# Substitutions in a minibinder against a YchJ-like NTF2-like domain

The target is a YchJ-like middle NTF2-like domain-containing protein from *Crenothrix polyspora*; the sequence shown may be just one domain of it. The site spans several β-strands and the neighboring helices and loops, mixing hydrophobic and charged side chains. The 79-residue binder meets it mainly with its third helix and the preceding loop. All structures here are computed, as is every judgment of whether a change strengthens, weakens or preserves binding.

Target sequence: MTACYCGSGQAFAECCEPYHLSQKQAGTAEVLMRSRYSAFVLENEMYLLTTWDEAKRPLSLDFAKDGVTWQRLEIIRCNKGREVHSQGTVEFKAYYQQDSQHFVLHEISRFSKKQGVWRYIDGAVKVSSVSVAKS

Starting binder: DEEEEVEKLFNKRVNLAEEIEERDEEGDEEYVKKYSKKFEKLFKKLKKKNKNDDVFTGIDPQELLFVLRVLRKFRKRYQ

Backbone model:
Amino acid sequence: MTACYCGSGQAFAECCEPYHLSQKQAGTAEVLMRSRYSAFVLENEMYLLTTWDEAKRPLSLDFAKDGVTWQRLEIIRCNKGREVHSQGTVEFKAYYQQDSQHFVLHEISRFSKKQGVWRYIDGAVKVSSVSVAKS
Amino acid sequence: DEEEEVEKLFNKRVNLAEEIEERDEEGDEEYVKKYSKKFEKLFKKLKKKNKNDDVFTGIDPQELLFVLRVLRKFRKRYQ
């Protein structure tokens, strides 16, 4: 049993995996964001591309190019993005390691729901170094 | 508009970063040294045009992570 990569506290098989297997469809922007984060960890290109806004979607993803190892996801805030909404944002921090150094990706991501389907659009992104303070 | 111009300039930095990485794999040390310095200068200019300092919008976050990787790698190598 593998804990879900998104940090929900649930097993992966009961959290994000059903979305990757097309057994469930994300009902909120937050659920979509968590499932996409897990897809980045697993390098699940198909899930990422199909849950991306059609106008902003890249042609392909090249995971080896950036050399990122994702470590932890922290959801900070959601604005709208619930079942009754058609737009929403999710603010999060994603901690990662790149070339033996630690960073945080801080993003406010935009999402929209069209024809019942939530998709990621784009976001406001900042990257910072993480100082390791050990107690 | 300014956001669209920043996106175009960012994409040019992505293309340069890709070329530098390719040449580094080929062992073209002279190219890599010269153009990594140019890349750093161009990235500083991009940050100034961005107006939000280190916050970027309208770009692919994975390409940002790649560009920053290239910047840090060669800054460290040629420091």

Each trial is compared with the working design, the best so far, which begins as the starting binder.

## Trial 1: Positions 56 and 65

The binder takes valine in place of Phe56 and isoleucine in place of Leu65. Loop residue Phe56 makes a backbone hydrogen bond with target Val125, while Leu65, on helix 3, rests against target Val68, Trp70 and Tyr96.

Predicted affinity is much lower, and the pair is dropped. Ile65 still reaches Trp70 and Tyr96, but Val56 loses the hydrogen bond. A large side chain at 56 may help position the loop, though neither substitution is isolated.

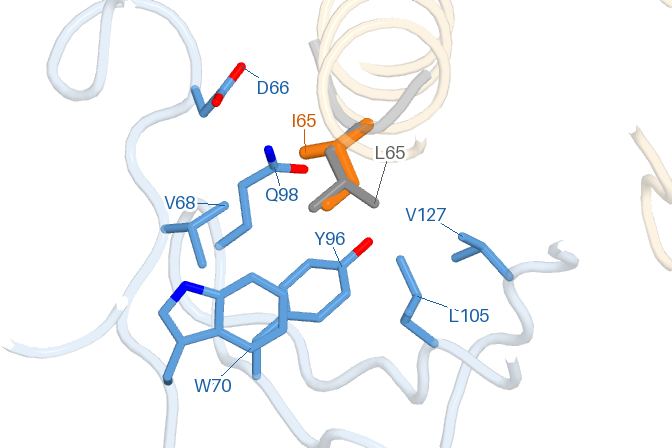
Isoleucine in place of Leu65 near target Trp70 and Tyr96, with the old side chain gray, the new one orange and target residues blue. Each close-up shows one of several predicted models, with close polar atoms joined by dashes; some don't hold up in repeat predictions, and the text doesn't count them.

## Trial 2: Positions 55 and 69

The substitutions are alanine in place of Val55 and glutamate in place of Arg69. Val55 lies against target Ala124 and Lys126. Arg69, on helix 3, forms a salt bridge with target Asp99, touches Asp66 and hydrogen-bonds to the Lys65 backbone.

The variant is predicted to bind far worse, with no reliable placement on the target. Glutamate would probably be repelled by the two aspartates, and alanine offers less packing surface.

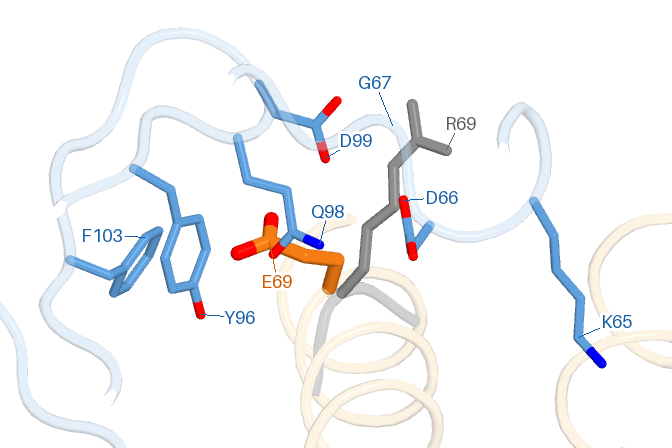
Glutamate in place of Arg69, laid onto the earlier pose near target Asp66 and Asp99.

## Trial 3: Positions 55 and 65

Here the binder carries glutamine in place of Val55, the contact with target Ala124 and Lys126, and arginine in place of Leu65, which occupies the pocket by target Trp70 and Tyr96.

The predicted effect is strongly negative, and the pose is too uncertain to read contacts from. Burying a charge in that largely hydrophobic pocket is a plausible cause, although glutamine may contribute.

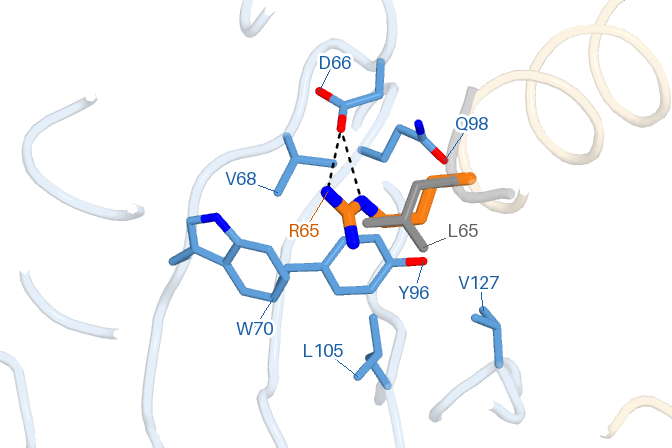
Arginine in place of Leu65 beside target Val68, Trp70 and Tyr96.

## Trial 4: Positions 57, 58, 66 and 69

The loop receives glutamine in place of Thr57, which touches target Ala124, and lysine in place of Gly58, which grazes target Asp122 and Gly123. Helix 3 receives serine in place of Phe66, a neighbor of target Lys65 and Asp66, and tyrosine in place of Arg69, the partner of target Asp99.

This variant ranks far lower and settles into no dependable pose. Tyrosine cannot form the salt bridge, serine gives up aromatic packing and lysine restricts a flexible backbone; any of these could matter.

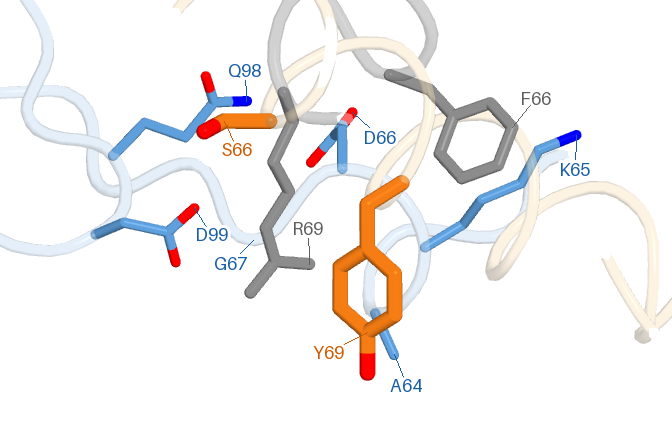
Tyrosine in place of Arg69 and serine in place of Phe66, laid onto the earlier pose near target Lys65, Asp66 and Asp99.

## Trial 5: Positions 65 and 66

Helix 3 takes phenylalanine in place of Leu65, in the target's Trp70 pocket, and tyrosine in place of Phe66, against target Lys65 and Asp66.

The pair is predicted to be strongly deleterious. Phe65 extends to target Leu105 and Val127, but Tyr66 loses Asp66, and binder Thr57 and Pro61 lose their contacts with the target strand. The larger side chain at 65 may displace the binder, so a wider reach need not mean a better fit.

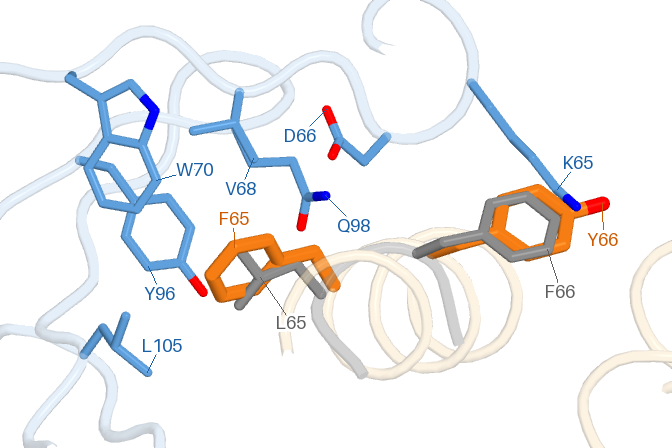
Phenylalanine in place of Leu65 and tyrosine in place of Phe66, with target Lys65, Trp70, Tyr96 and Leu105.

## Trial 6: Positions 11, 52, 55 and 69

Away from the interface, the binder has serine in place of Asn11 and glycine in place of Asn52. It also has threonine in place of Val55, beside target Ala124 and Lys126, and lysine in place of Arg69, which pairs with target Asp99.

The set is predicted to be neutral and is not adopted. Thr55 retains only Ala124. Lys69 keeps the hydrogen bond to the target Lys65 backbone but lacks the salt bridge, suggesting that positive charge here matters more than that particular pairing.

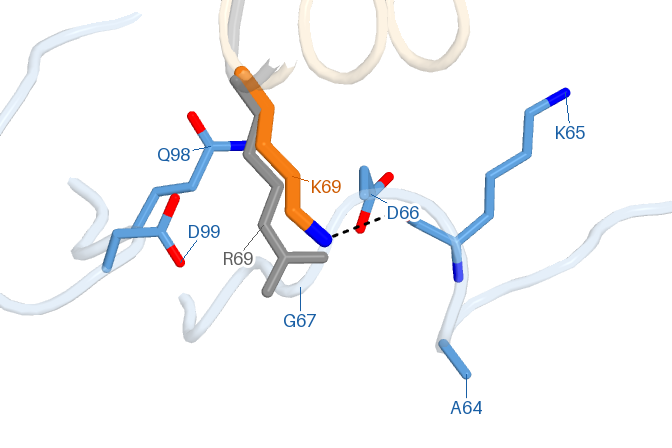
Lysine in place of Arg69 among target Lys65, Asp66, Gln98 and Asp99.

## Trial 7: Positions 1 and 64

This trial puts serine in place of Asp1, which has no steady target contact, and tyrosine in place of Leu64, which lies on target Val125 and Val127 from helix 3.

Predicted affinity is higher, and this becomes the working design. Tyr64 touches the same valines, and binder Ile59 now joins it on Val125. The ring may cover this hydrophobic strand more fully, though a contribution from Ser1 cannot be excluded.

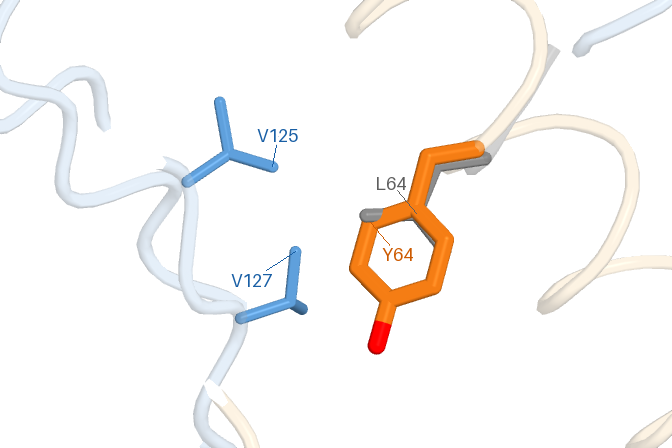
Tyrosine in place of Leu64 against target Val125 and Val127.

## Trial 8: Positions 7 and 59

The binder takes leucine in place of Glu7, which brushes target Lys56 from helix 1, and leucine in place of Ile59, the loop residue on target Val125.

The result ranks far lower. Neither leucine holds a target contact, and binder Pro61 and Gln62 lose target Val125 and Phe40, respectively. Isoleucine's branching close to the backbone may help shape the loop.

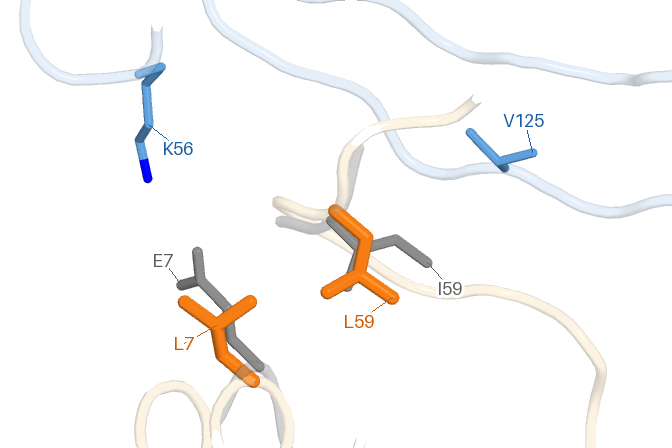
Leucine in place of both Ile59 and Glu7, with target Val125 and Lys56.

## Trial 9: Positions 51 and 60

Both substitutions are in the loop: glycine in place of Lys51, which makes no lasting target contact, and asparagine in place of Asp60, which leans on target Trp52.

The variant is predicted to bind better, and both are carried forward. Asn60 stays on Trp52, and the binder's Gly58 backbone gains a hydrogen bond to target Lys56. A neutral amide may suit the tryptophan better than a charge, or glycine may let the loop relax.

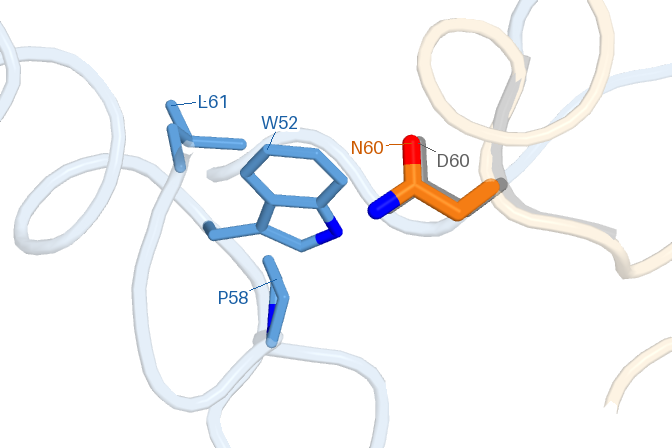
Asparagine in place of Asp60 near target Trp52, Pro58 and Leu61.

## Trial 10: Positions 55, 56, 59 and 64

The binder gets phenylalanine in place of Val55, leucine in place of Phe56, valine in place of Ile59 and tryptophan in place of Tyr64. The old residues all line the target strand from Ala124 to Val127.

The predicted effect is large and negative. Phe55 spreads onto target His106 and Ile108, and Leu56 keeps its backbone bond, but Val59 and Trp64 scarcely reach the strand and binder Gly58 loses its hydrogen bonds. Hydrophobicity alone seems insufficient without matching shape.

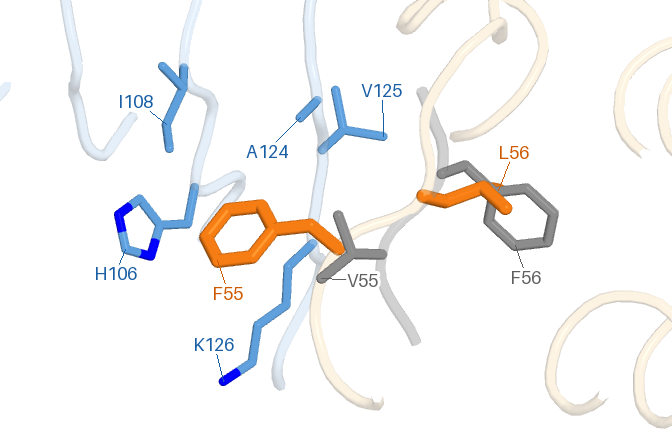
Phenylalanine in place of Val55 and leucine in place of Phe56, with target His106, Ile108 and Ala124 to Lys126.

## Trial 11: Positions 14 and 18

Helix 1 takes glutamine in place of Val14, which has no steady target contact, and aspartate in place of Glu18, which forms a salt bridge with target Lys65.

Predicted affinity is far lower. Asp18 preserves the bridge and Gln14 grazes Lys65, yet binder Glu7 and Gly58 lose their bonds to target Lys56. The local contacts do not explain this; disturbed packing of helix 1 is one possibility.

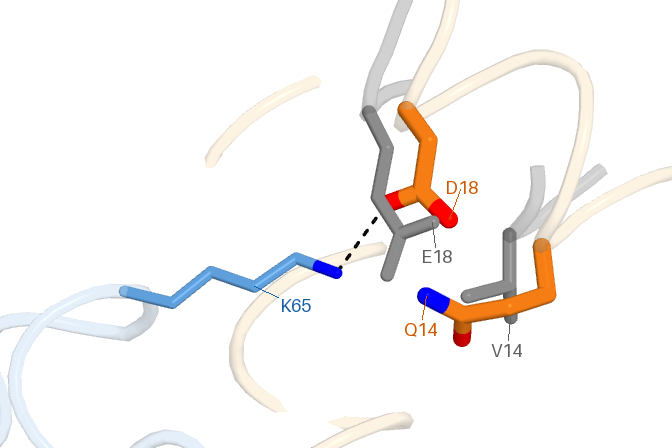
Aspartate in place of Glu18 and glutamine in place of Val14 beside target Lys65.

## Trial 12: Positions 56 and 72

The substitutions are tyrosine in place of Phe56, backbone-bonded to target Val125, and glutamate in place of Arg72, which hydrogen-bonds to target Gln98 and lies against Phe103 from helix 3.

The pair is predicted to bind much worse. The backbone bond of Tyr56 shifts to target Gly123, and Glu72 loses both partners, only skimming target Gln101. Either the altered strand pairing or the charge reversal could be responsible.

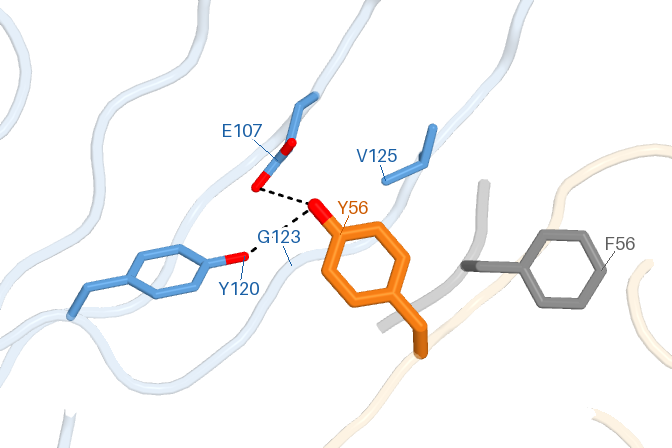
Tyrosine in place of Phe56 near target Gly123 and Val125, with the old binder laid onto the new pose.

## Trial 13: Positions 62 and 65

Helix 3 carries valine in place of Gln62, which touches target Phe40, and asparagine in place of Leu65, in the target's Trp70 pocket.

The variant ranks much lower. Val62 leaves Phe40 for target Asp62, Phe63 and Asp66. Asn65 hydrogen-bonds to target Tyr96 but loses Trp70, probably a poor exchange for hydrophobic packing.

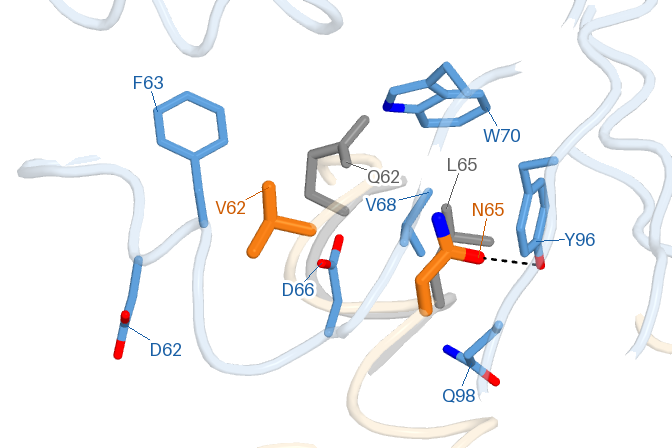
Asparagine in place of Leu65 and valine in place of Gln62, with target Phe63, Trp70 and Tyr96.

## Trial 14: Positions 18, 44, 63 and 65

The binder takes glutamine in place of Glu18, the partner of target Lys65, and isoleucine in place of Leu65, in the target's Trp70 pocket. It also takes alanine in place of Lys44 and aspartate in place of Glu63, where neither old residue steadily touches the target.

The set is predicted to be beneficial and becomes the working design. The salt bridge to target Lys65 passes from position 18 to Asp63, perhaps anchoring helix 3 more directly. Ile65 contacts target Asp66, Trp70 and Tyr96. Its presence here suggests that Val56 was the larger problem in trial 1, though the backgrounds differ.

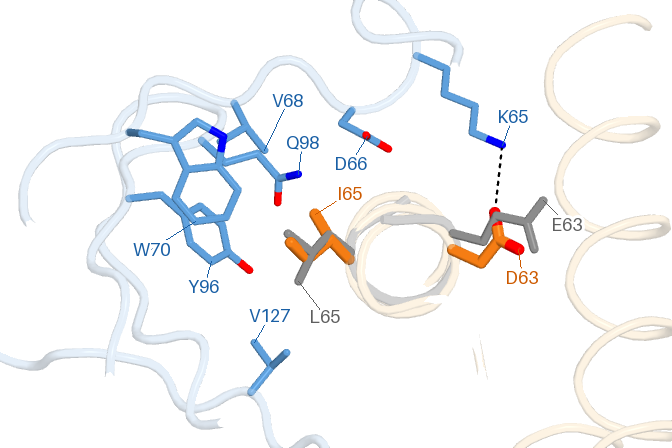
Isoleucine in place of Leu65 and aspartate in place of Glu63, with target Lys65, Trp70 and Tyr96.

## Trial 15: Positions 7 and 60

This variant has isoleucine in place of Glu7, now salt-bridged to target Lys56, and glutamate in place of Asn60, on target Trp52.

Predicted affinity is essentially unchanged, so the working design stays. Ile7 makes no steady contact, and Glu60 moves to target Pro58. The salt bridge appears dispensable, which points toward position 59 as the trouble in trial 8. Tolerance of glutamate also weakens the charge explanation for trial 9.

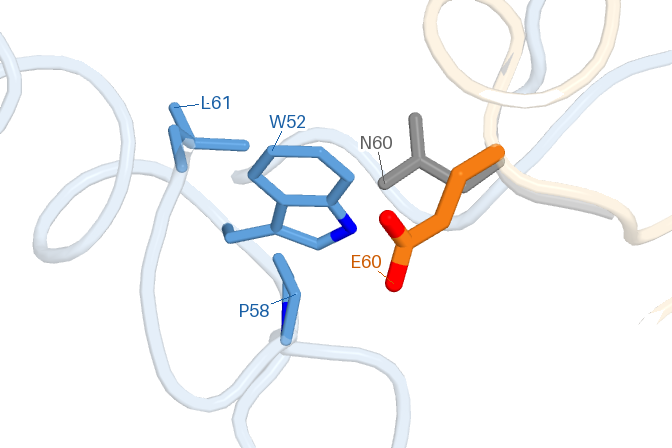
Glutamate in place of Asn60 near target Trp52, Pro58 and Leu61.

## Trial 16: Positions 35 and 53

The binder has alanine in place of Tyr35, on helix 2 away from the target, and glycine in place of Asp53, a loop residue that grazes target Lys126.

It ranks about level with the working design, which is retained. Neither new residue holds a target contact, and the old ones probably added little to the interface.

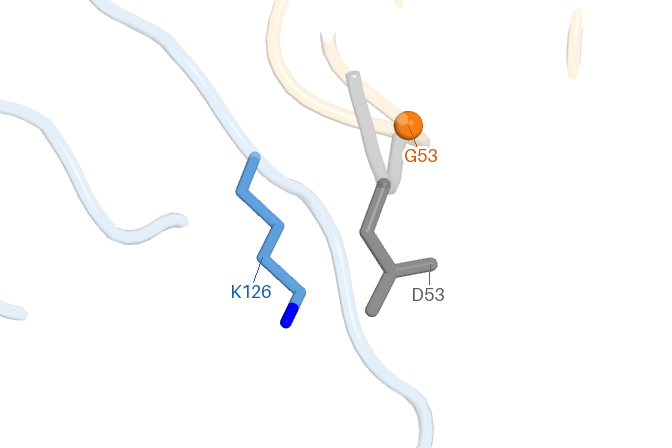
Glycine in place of Asp53 near target Lys126.

## Trial 17: Positions 55 and 56

The loop takes leucine in place of Val55, against target Ala124 and Lys126, and tryptophan in place of Phe56, backbone-bonded to target Val125.

The pair is predicted to be neutral and is not kept. Leu55 adds Val125 to its contacts and Trp56 preserves the backbone bond, while binder Tyr64 loses Val125. The loop seems to accommodate these larger residues by redistributing its packing.

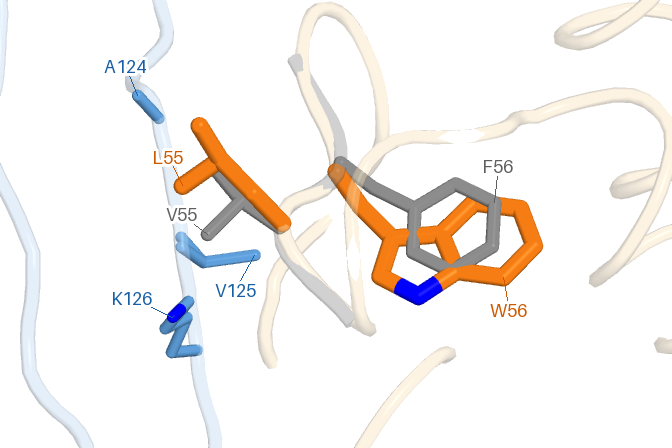
Leucine in place of Val55 and tryptophan in place of Phe56 along target Ala124, Val125 and Lys126.

## The resulting design

The best design comes from trial 14. It ranks far higher than the starting binder and has a confidently predicted interface. Its substitutions are Ser1 and Tyr64 from trial 7, Gly51 and Asn60 from trial 9, and Gln18, Ala44, Asp63 and Ile65 from trial 14.

Final binder: SEEEEVEKLFNKRVNLAQEIEERDEEGDEEYVKKYSKKFEKLFAKLKKKNGNDDVFTGINPQDYIFVLRVLRKFRKRYQ

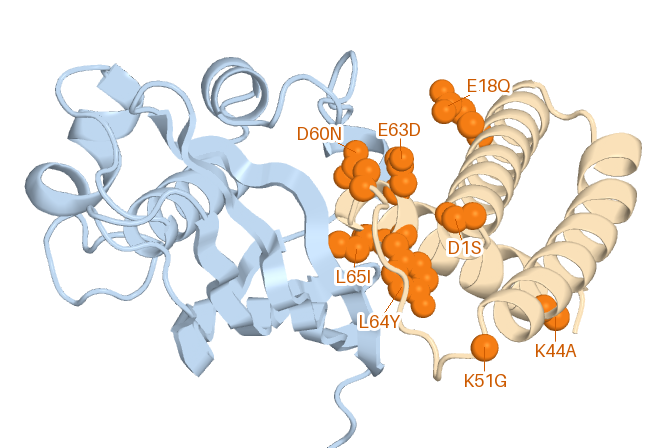
The final complex, with the target pale blue, the binder pale orange and side chains that differ from the start as orange spheres.

## What this target wants from a binder

Because substitutions always came in groups, the preferences at single positions are inferences.

Along the target strand from Gly123 to Val127, the predictions favor backbone hydrogen bonds from binder positions 56 and 58, supported by hydrophobic packing. That means phenylalanine or tryptophan at 56, glycine at 58, isoleucine at 59 and tyrosine at 64, with Pro61 and Leu68 also covering the strand. Position 55 accepts valine, threonine or leucine.

For the pocket at target Trp70 and Tyr96, they favor leucine or isoleucine at binder position 65. Around it, the best design pairs Asp63 with target Lys65, sets Gln62 on target Phe40, and puts Phe66 against target Lys65. Arginine or lysine suits position 69, near target Asp66 and Asp99, and arginine suits 72, by target Gln98 and Phe103.

The predictions argue against charged, polar or aromatic residues at 65, acidic residues at 69 or 72, and substitutions that pull the loop out of its pairing with the target strand.